Researcher: The target is a putative tRNA (adenine(37)-N6)-methyltransferase: MTAADPTGFTFQPIGYLQTPFADKFGIPRQPTLAPHATGVLKLLPPYDRAEAVRGLEAFSHVWLTFVFHQTAGQWSPTVRPPRLGGNQRIGVFACRSPFRPNPLGLSLVQLRSISTDEGVVLTFSGVDLVDGTPILDIKPYIPYVESQPDARSGFVSGEPARLQVVFSELAEQQCQRYQTRYPELRALIVDVLTQDPRPAYADDPARRYGVRLYTLDVKWRCDGQSAFVESLDSL

The starting nanobody, numbered sequentially rather than by an antibody scheme, is: QLQLVESGGGLVQAGGSLRLSCTASGSSNSMGWFRQGPGKEREFVALITNFDGLTYYADSVKGRFTISRDNAKNTLYLQMNSLKSEDTAVYYCAAIKYILLPPELVWGKGTRVTVSS

This is the structural model for those sequences.
């Protein structure tokens, strides 16, 4: 018997994750602090078998293995992570950059529900993925095996500073109008903006920003330690 | 599969109080109250989130209405104080299901509230 030739491995998505995030800008850096970021995964055939999720309901948290589908085929041995101010290059394996040899990612999410009424549909909270992200696998999180609270994390900092989120009268009225379509929209906006999604170098109080959530462009500005939501535009 | 049954509606004098209840057959849903007055569109009243119990109110009811939930009884409440004639409406319990995005709303049959002067 000859040794196997490692030519590569092909994987099929088990589904595509629906999320509020139309693009990567605005996705929370600490998704566990954004519980209103809801994800929905409908399993594709042949993986849409109720027996495949039997017992998963006993776990509160799961790992999603996913593909950085927007960057596949692009990588470099070094990158400039935004969290280091963009001035320092580090090795691609010393960060979580999507620009890596195999564009695979891991996301820890909270499992909220499983429905088997019509196929298999899983609902998550604390998602940090763009809408349409291909999911390759689901594994339960096992705290006694996986938790290492005393581990060193190098140059990766802990929890980010939080902004206070304030809504204009117009933005409050707009959130109320969307209550039937996006019932937790206001809470999602707070989850996102409290984590300050501005580019790292931005500090101009006159500059206005947009965050795209679902089909909405949330217009906001930063005033000191406050994120002021001005309006919600459709389109 | 999920069923919502409202109760507690009735006739009440202006300035009075009333408590609505909604019993759900399922669990783990964010829930809210909506209302439809005579000749009006159905409008938002209050919401309580499943995950952290945050509450949201329409401006017209802030300070007068209180939404709450008893998870052991799987029951949603709306305490309505300082009632006004413009609060006259059919009140609907709603549960928010995340089967797809945007989420699906499941409605109860409604309970009538009439506020007399």
């Amino acid at each position: 018997m000859t040794a196997a030739d490692p030519t590569g491995f092909t994987f099929q998505p088990i589904g595509y994750l629906q999320t509020p995030f139309a693009d990567k800008f605005g996705i929370p850096r600490q998704p566990t602090l954004a519980p209103h970021a809801t994800g929905v995964l409908k399993l594709l055939p042949p993986y849409d078998r109720a027996e495949a999720v039997r017992g998963l309901e006993a776990f509160s948290h799961v790992w999603l293995t996913f593909v950085f589908h927007q960057t596949a085929g692009q990588w470099s041995p070094t990158v400039r992570p935004p969290r280091l101010g963009g001035n320092q290059r580090i090795g691609v394996f010393a960060c979580r950059s999507p620009f890596r040899p195999n564009p695979l990612g891991l996301s820890l999410v909270q499992l909220r529900s499983i429905s088997t009424d019509e196929g298999v549909v899983l609902t998550f909270s604390g998602v940090d993925l763009v809408d349409g992200t291909p999911i390759l696998d689901i594994k339960p999180y096992i705290p006694y095996v996986e938790s290492q609270p005393d581990a060193r994390s190098g140059f990766v900092s802990g929890e980010p500073a939080r902004l206070q989120v304030v809504f204009s009268e117009l933005a409050e009225q707009q959130c109320q109008r969307y209550q039937t379509r996006y019932p937790e929209l206001r809470a999602l906006i707070v989850d996102v903006l409290t984590q300050d999604p501005r580019p790292a170098y931005a500090d101009d109080p006159a500059r206005r920003y947009g965050v795209r959530l679902y089909t909405l462009d949330v217009k906001w500005r930063c005033d000191g330690q406050s994120a002021f939501v001005e309006s919600l535009d459709s389109l | 599969q999920l069923q919502l049954v409202e109760s507690g509606g009735g006739l009440v004098q202006a300035g009075g109080s009333l408590r609505l209840s909604c019993t759900a057959s399922g669990s783990s849903n964010s829930m809210g109250w909506f209302r439809q007055g005579p000749g009006k569109e159905r409008e938002f009243v209050a919401l309580i989130t499943n995950f952290d119990g945050l509450t949201y109110y329409a401006d017209s009811v802030k300070g007068r209405f209180t939404i709450s939930r008893d998870n052991a009884k799987n029951t949603l409440y709306l305490q309505m104080n300082s009632l006004k004639s413009e609060d006259t409406a059919v009140y609907y319990c709603a549960a928010i299901k995340y089967i797809l995005l945007p989420p699906e709303l499941v409605w109860g049959k409604g309970t009538r509230v009439t506020v007399s002067s």

Where do they meet?

Modeller: The site spans target strands (Q18, T38, V40, R112, T123), loops (H36, Y182, P183, E184, Y214) and a helical stretch around Q179. Every structure and binding outcome here is computed, with nothing measured.

Researcher: Binder Y98 rests against target T38 and E184, hydrogen-bonding to E184 and, through backbone, T123. Would Y98S be expected to raise or lower binding?

Modeller: Lower it sharply, most likely. No reliable pose emerges. Serine keeps a hydroxyl but presumably lacks the ring's reach and packing surface.

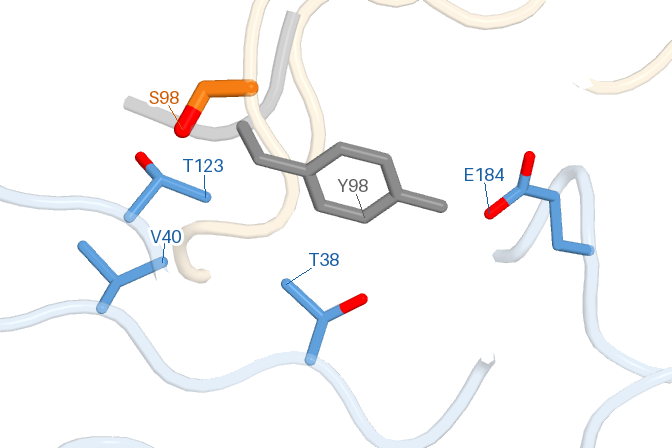
Y98S overlaid on the earlier pose, with the old side chain gray, the new orange, and target T38, T123 and E184 blue. In every panel, a dashed line is a polar contact in that particular model; the text follows the consensus of the predictions, so the two can differ.

Researcher: Binder L54 grazes target H36, and binder P103 lies against target P183. Does the L54Y, P103Q variant hold on more tightly?

Modeller: Seemingly not; its predicted grip loosens greatly. Its placement is uncertain, and this round cannot separate the two replacements.

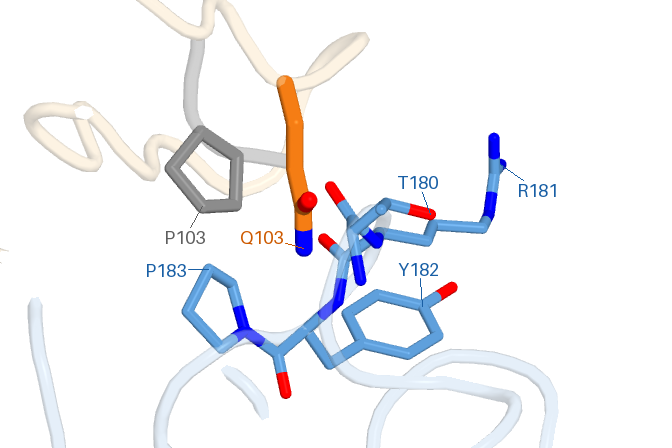
P103Q overlaid on the earlier pose, beside target Y182 and P183.

Researcher: Can you tell me whether P103Q alone damages the interface?

Modeller: Yes, predicted binding suffers, again without a dependable pose. Proline's ring may hold the binder loop in shape. The loss is smaller than the pair's, suggesting L54Y adds harm there.

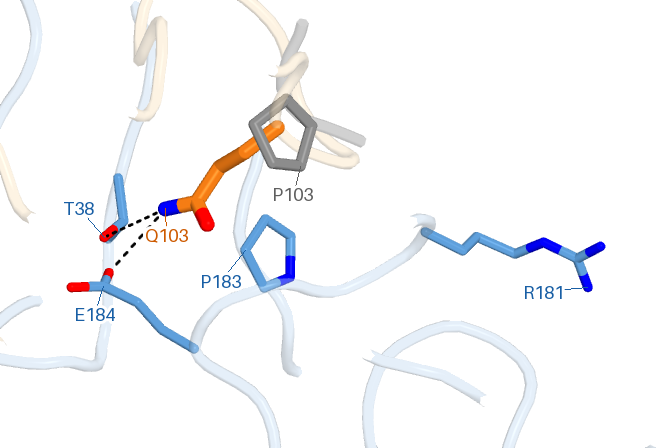
P103Q with target T38, R181, P183 and E184.

Researcher: Binder F51 contacts target R112 and S125, while binder I99 skims target V40, S115 and V121. Are F51L and I99S together likely to be harmful?

Modeller: No, they are predicted to be beneficial, and this variant becomes the baseline. L51 settles against target P35, S99 brushes target V40 and V121, and binder L101 loses target Y214. Leucine may fit this edge better, but neither replacement can be credited alone.

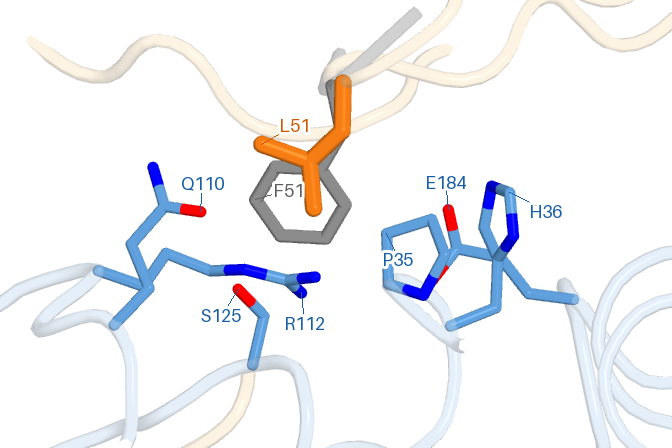
F51L with target P35, H36, R112 and S125.

Researcher: Binder P102 sits against target Y182 and Y214, and binder P103 against target P183. Would P102D with P103R raise or lower binding relative to the new baseline?

Modeller: Lower it greatly, by prediction, leaving no clear pose. Exchanging two rigid rings for charged side chains probably disturbs both loop shape and aromatic packing, though their shares are unknown.

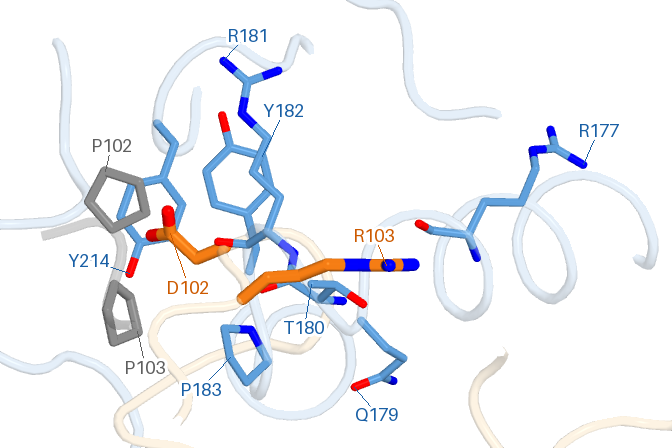
P102D and P103R overlaid on the earlier pose, near target Y182, P183 and Y214.

Researcher: Binder Y98 now lies against target T38, R112 and T123, hydrogen-bonding to R112, E184 and, through backbone, T123. Does Y98A grip more tightly?

Modeller: Seemingly not; the modelled grip is far looser, with no trustworthy pose. Alanine, like serine, is apparently too small to bridge the target's strands and E184.

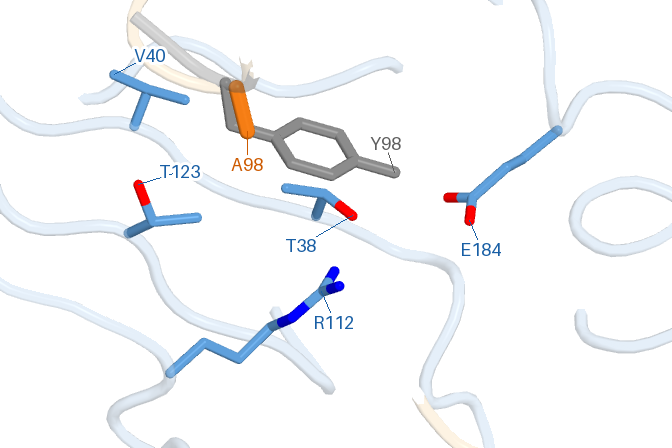
Y98A with target T38, R112, T123 and E184.

Researcher: Binder S30 touches target E184 and hydrogen-bonds to it. Does S30Y damage the interface?

Modeller: Yes, binding is expected to suffer badly, and the pose is unresolved. Tyrosine probably carries its hydroxyl too far out for that close bond.

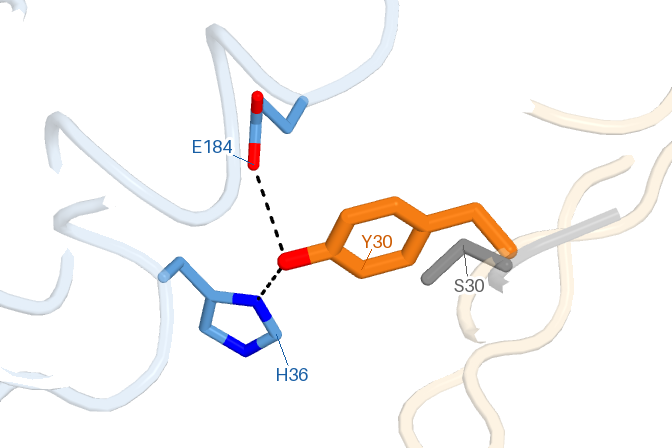
S30Y with target H36 and E184.

Researcher: Binder T49 leans on target H36. Is T49V likely to be harmful?

Modeller: Yes, harmful in the prediction. V49 meets target E184 instead, while binder I96 loses E184 and binder L105 loses target P183. Valine is about threonine's size, so the missing hydroxyl may matter in these polar surroundings.

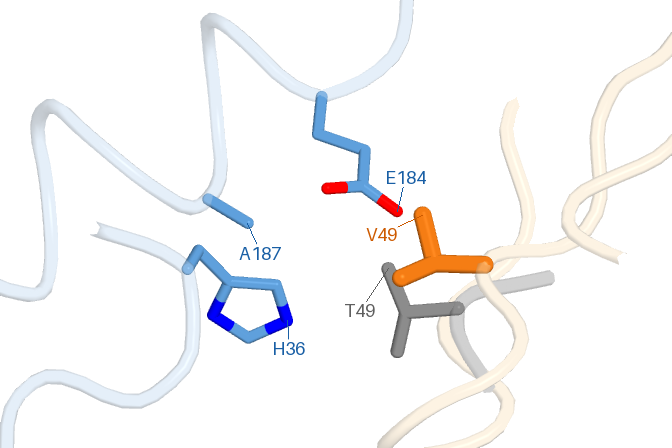
T49V with target H36, E184 and A187.

Researcher: Binder P103 still rests on target P183. Would P103M raise or lower binding?

Modeller: A steep drop is expected, with no convincing pose. Even a hydrophobic replacement fares poorly, which points toward proline's backbone constraint.

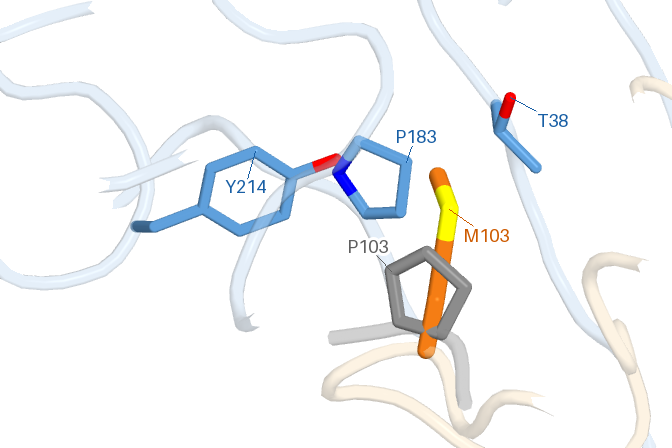
P103M with target T38, P183 and Y214.

Researcher: Binder E104 has no consistent contact with the target. Does the E104Y variant hold on more tightly?

Modeller: Seemingly yes, far more tightly as modelled, making it the baseline. Y104 only brushes target P183. Binder Y98 gains packing with target E184, and binder L101 regains target Y214 but loses its backbone hydrogen bond to target Q18. Binder P103 leaves target P183. Removing a negative charge may help near target E184, but the contacts don't readily explain so large a gain.

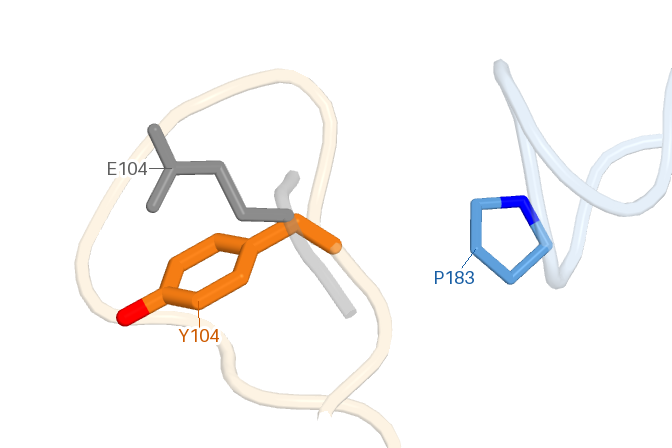
E104Y with target P183.

Researcher: Binder L101 nestles among target Q18, T19, T38, V40 and Y214. Can you tell me whether L101A damages the interface?

Modeller: Yes, computed binding suffers heavily. A101 reaches only target Q18 and V40, suggesting that leucine's nonpolar bulk is needed to fill this patch.

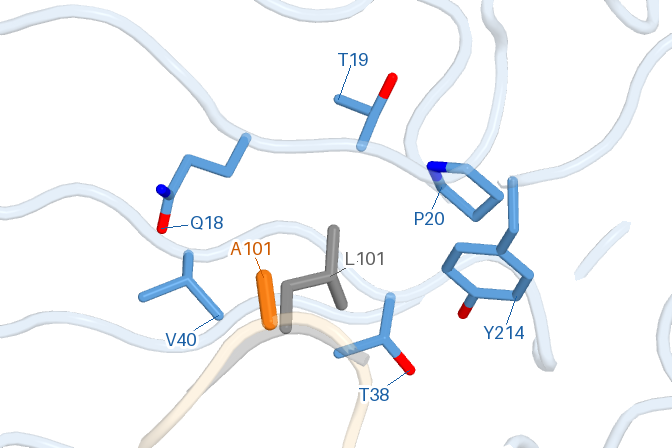
L101A with target Q18, T19, T38, V40 and Y214.

Researcher: In this baseline, binder P103 contacts target T38. Is P103E likely to be harmful?

Modeller: Yes, it is predicted to be very harmful, and no firm pose forms. As with glutamine and methionine, lost rigidity is a plausible cause.

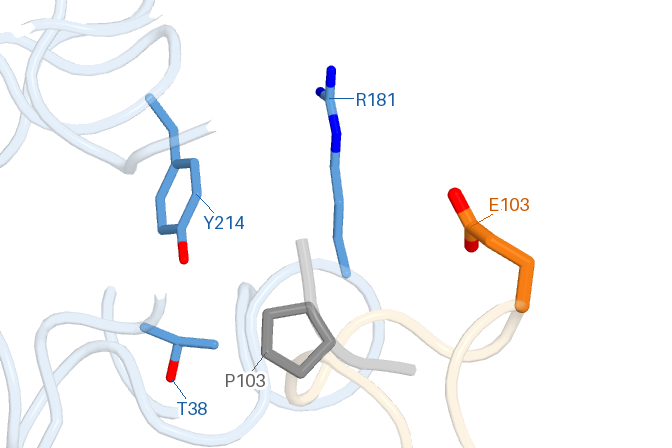
P103E overlaid on the earlier pose, near target T38, R181 and Y214.

Researcher: Binder S30 retains its hydrogen bond to target E184. Would S30N raise or lower binding?

Modeller: Lower it substantially, the prediction says, with the placement in doubt. Asparagine and tyrosine can both donate hydrogen bonds, so serine's small size probably matters.

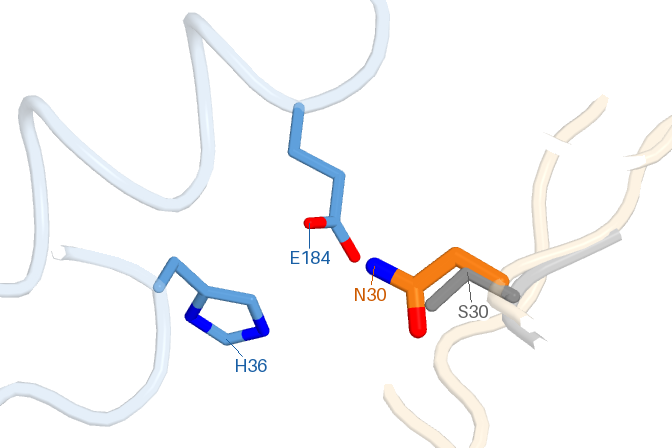
S30N overlaid on the earlier pose, beside target H36 and E184.

Researcher: Binder L47 only glances off target Q179 and P183. Does the L47Q variant hold on more tightly?

Modeller: Seemingly yes; predicted binding improves and the replacement is kept. Q47 hydrogen-bonds to target Q179 and rests against target E184, while binder D52 no longer sits near the like-charged target D191. An amide plausibly suits this polar surface better than leucine.

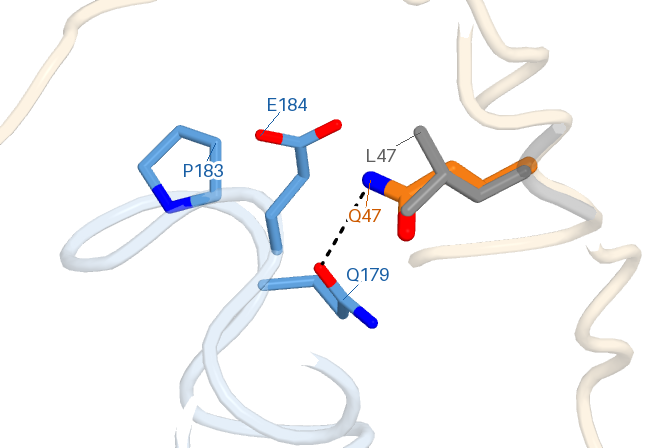
L47Q with target Q179, P183 and E184.

Researcher: Which design ranks highest overall?

Modeller: The one carrying L47Q, F51L, I99S and E104Y, predicted to bind far better than the start: QLQLVESGGGLVQAGGSLRLSCTASGSSNSMGWFRQGPGKEREFVAQITNLDGLTYYADSVKGRFTISRDNAKNTLYLQMNSLKSEDTAVYYCAAIKYSLLPPYLVWGKGTRVTVSS

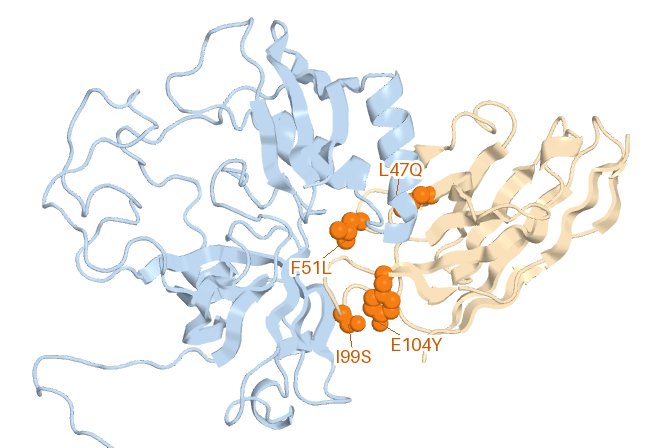
The final complex, with the target pale blue, the binder pale orange and side chains differing from the start as orange spheres.

Researcher: What does this target want from a binder?

Modeller: The predictions favor a tyrosine at binder position 98, bridging the target's strands and E184, and a leucine at 101, covering the patch around target V40 and Y214. They also favor polar binder residues around target E184 and Q179: small S30, T49 and Q47. Binder Y104 is preferred to glutamate for unclear reasons, while L51 and S99 are supported only as a pair.

They favor keeping binder P103, probably for loop shape, and perhaps P102, which is never changed alone. They disfavor shrinking binder positions 98 or 101, enlarging 30, or removing the hydroxyl at 49.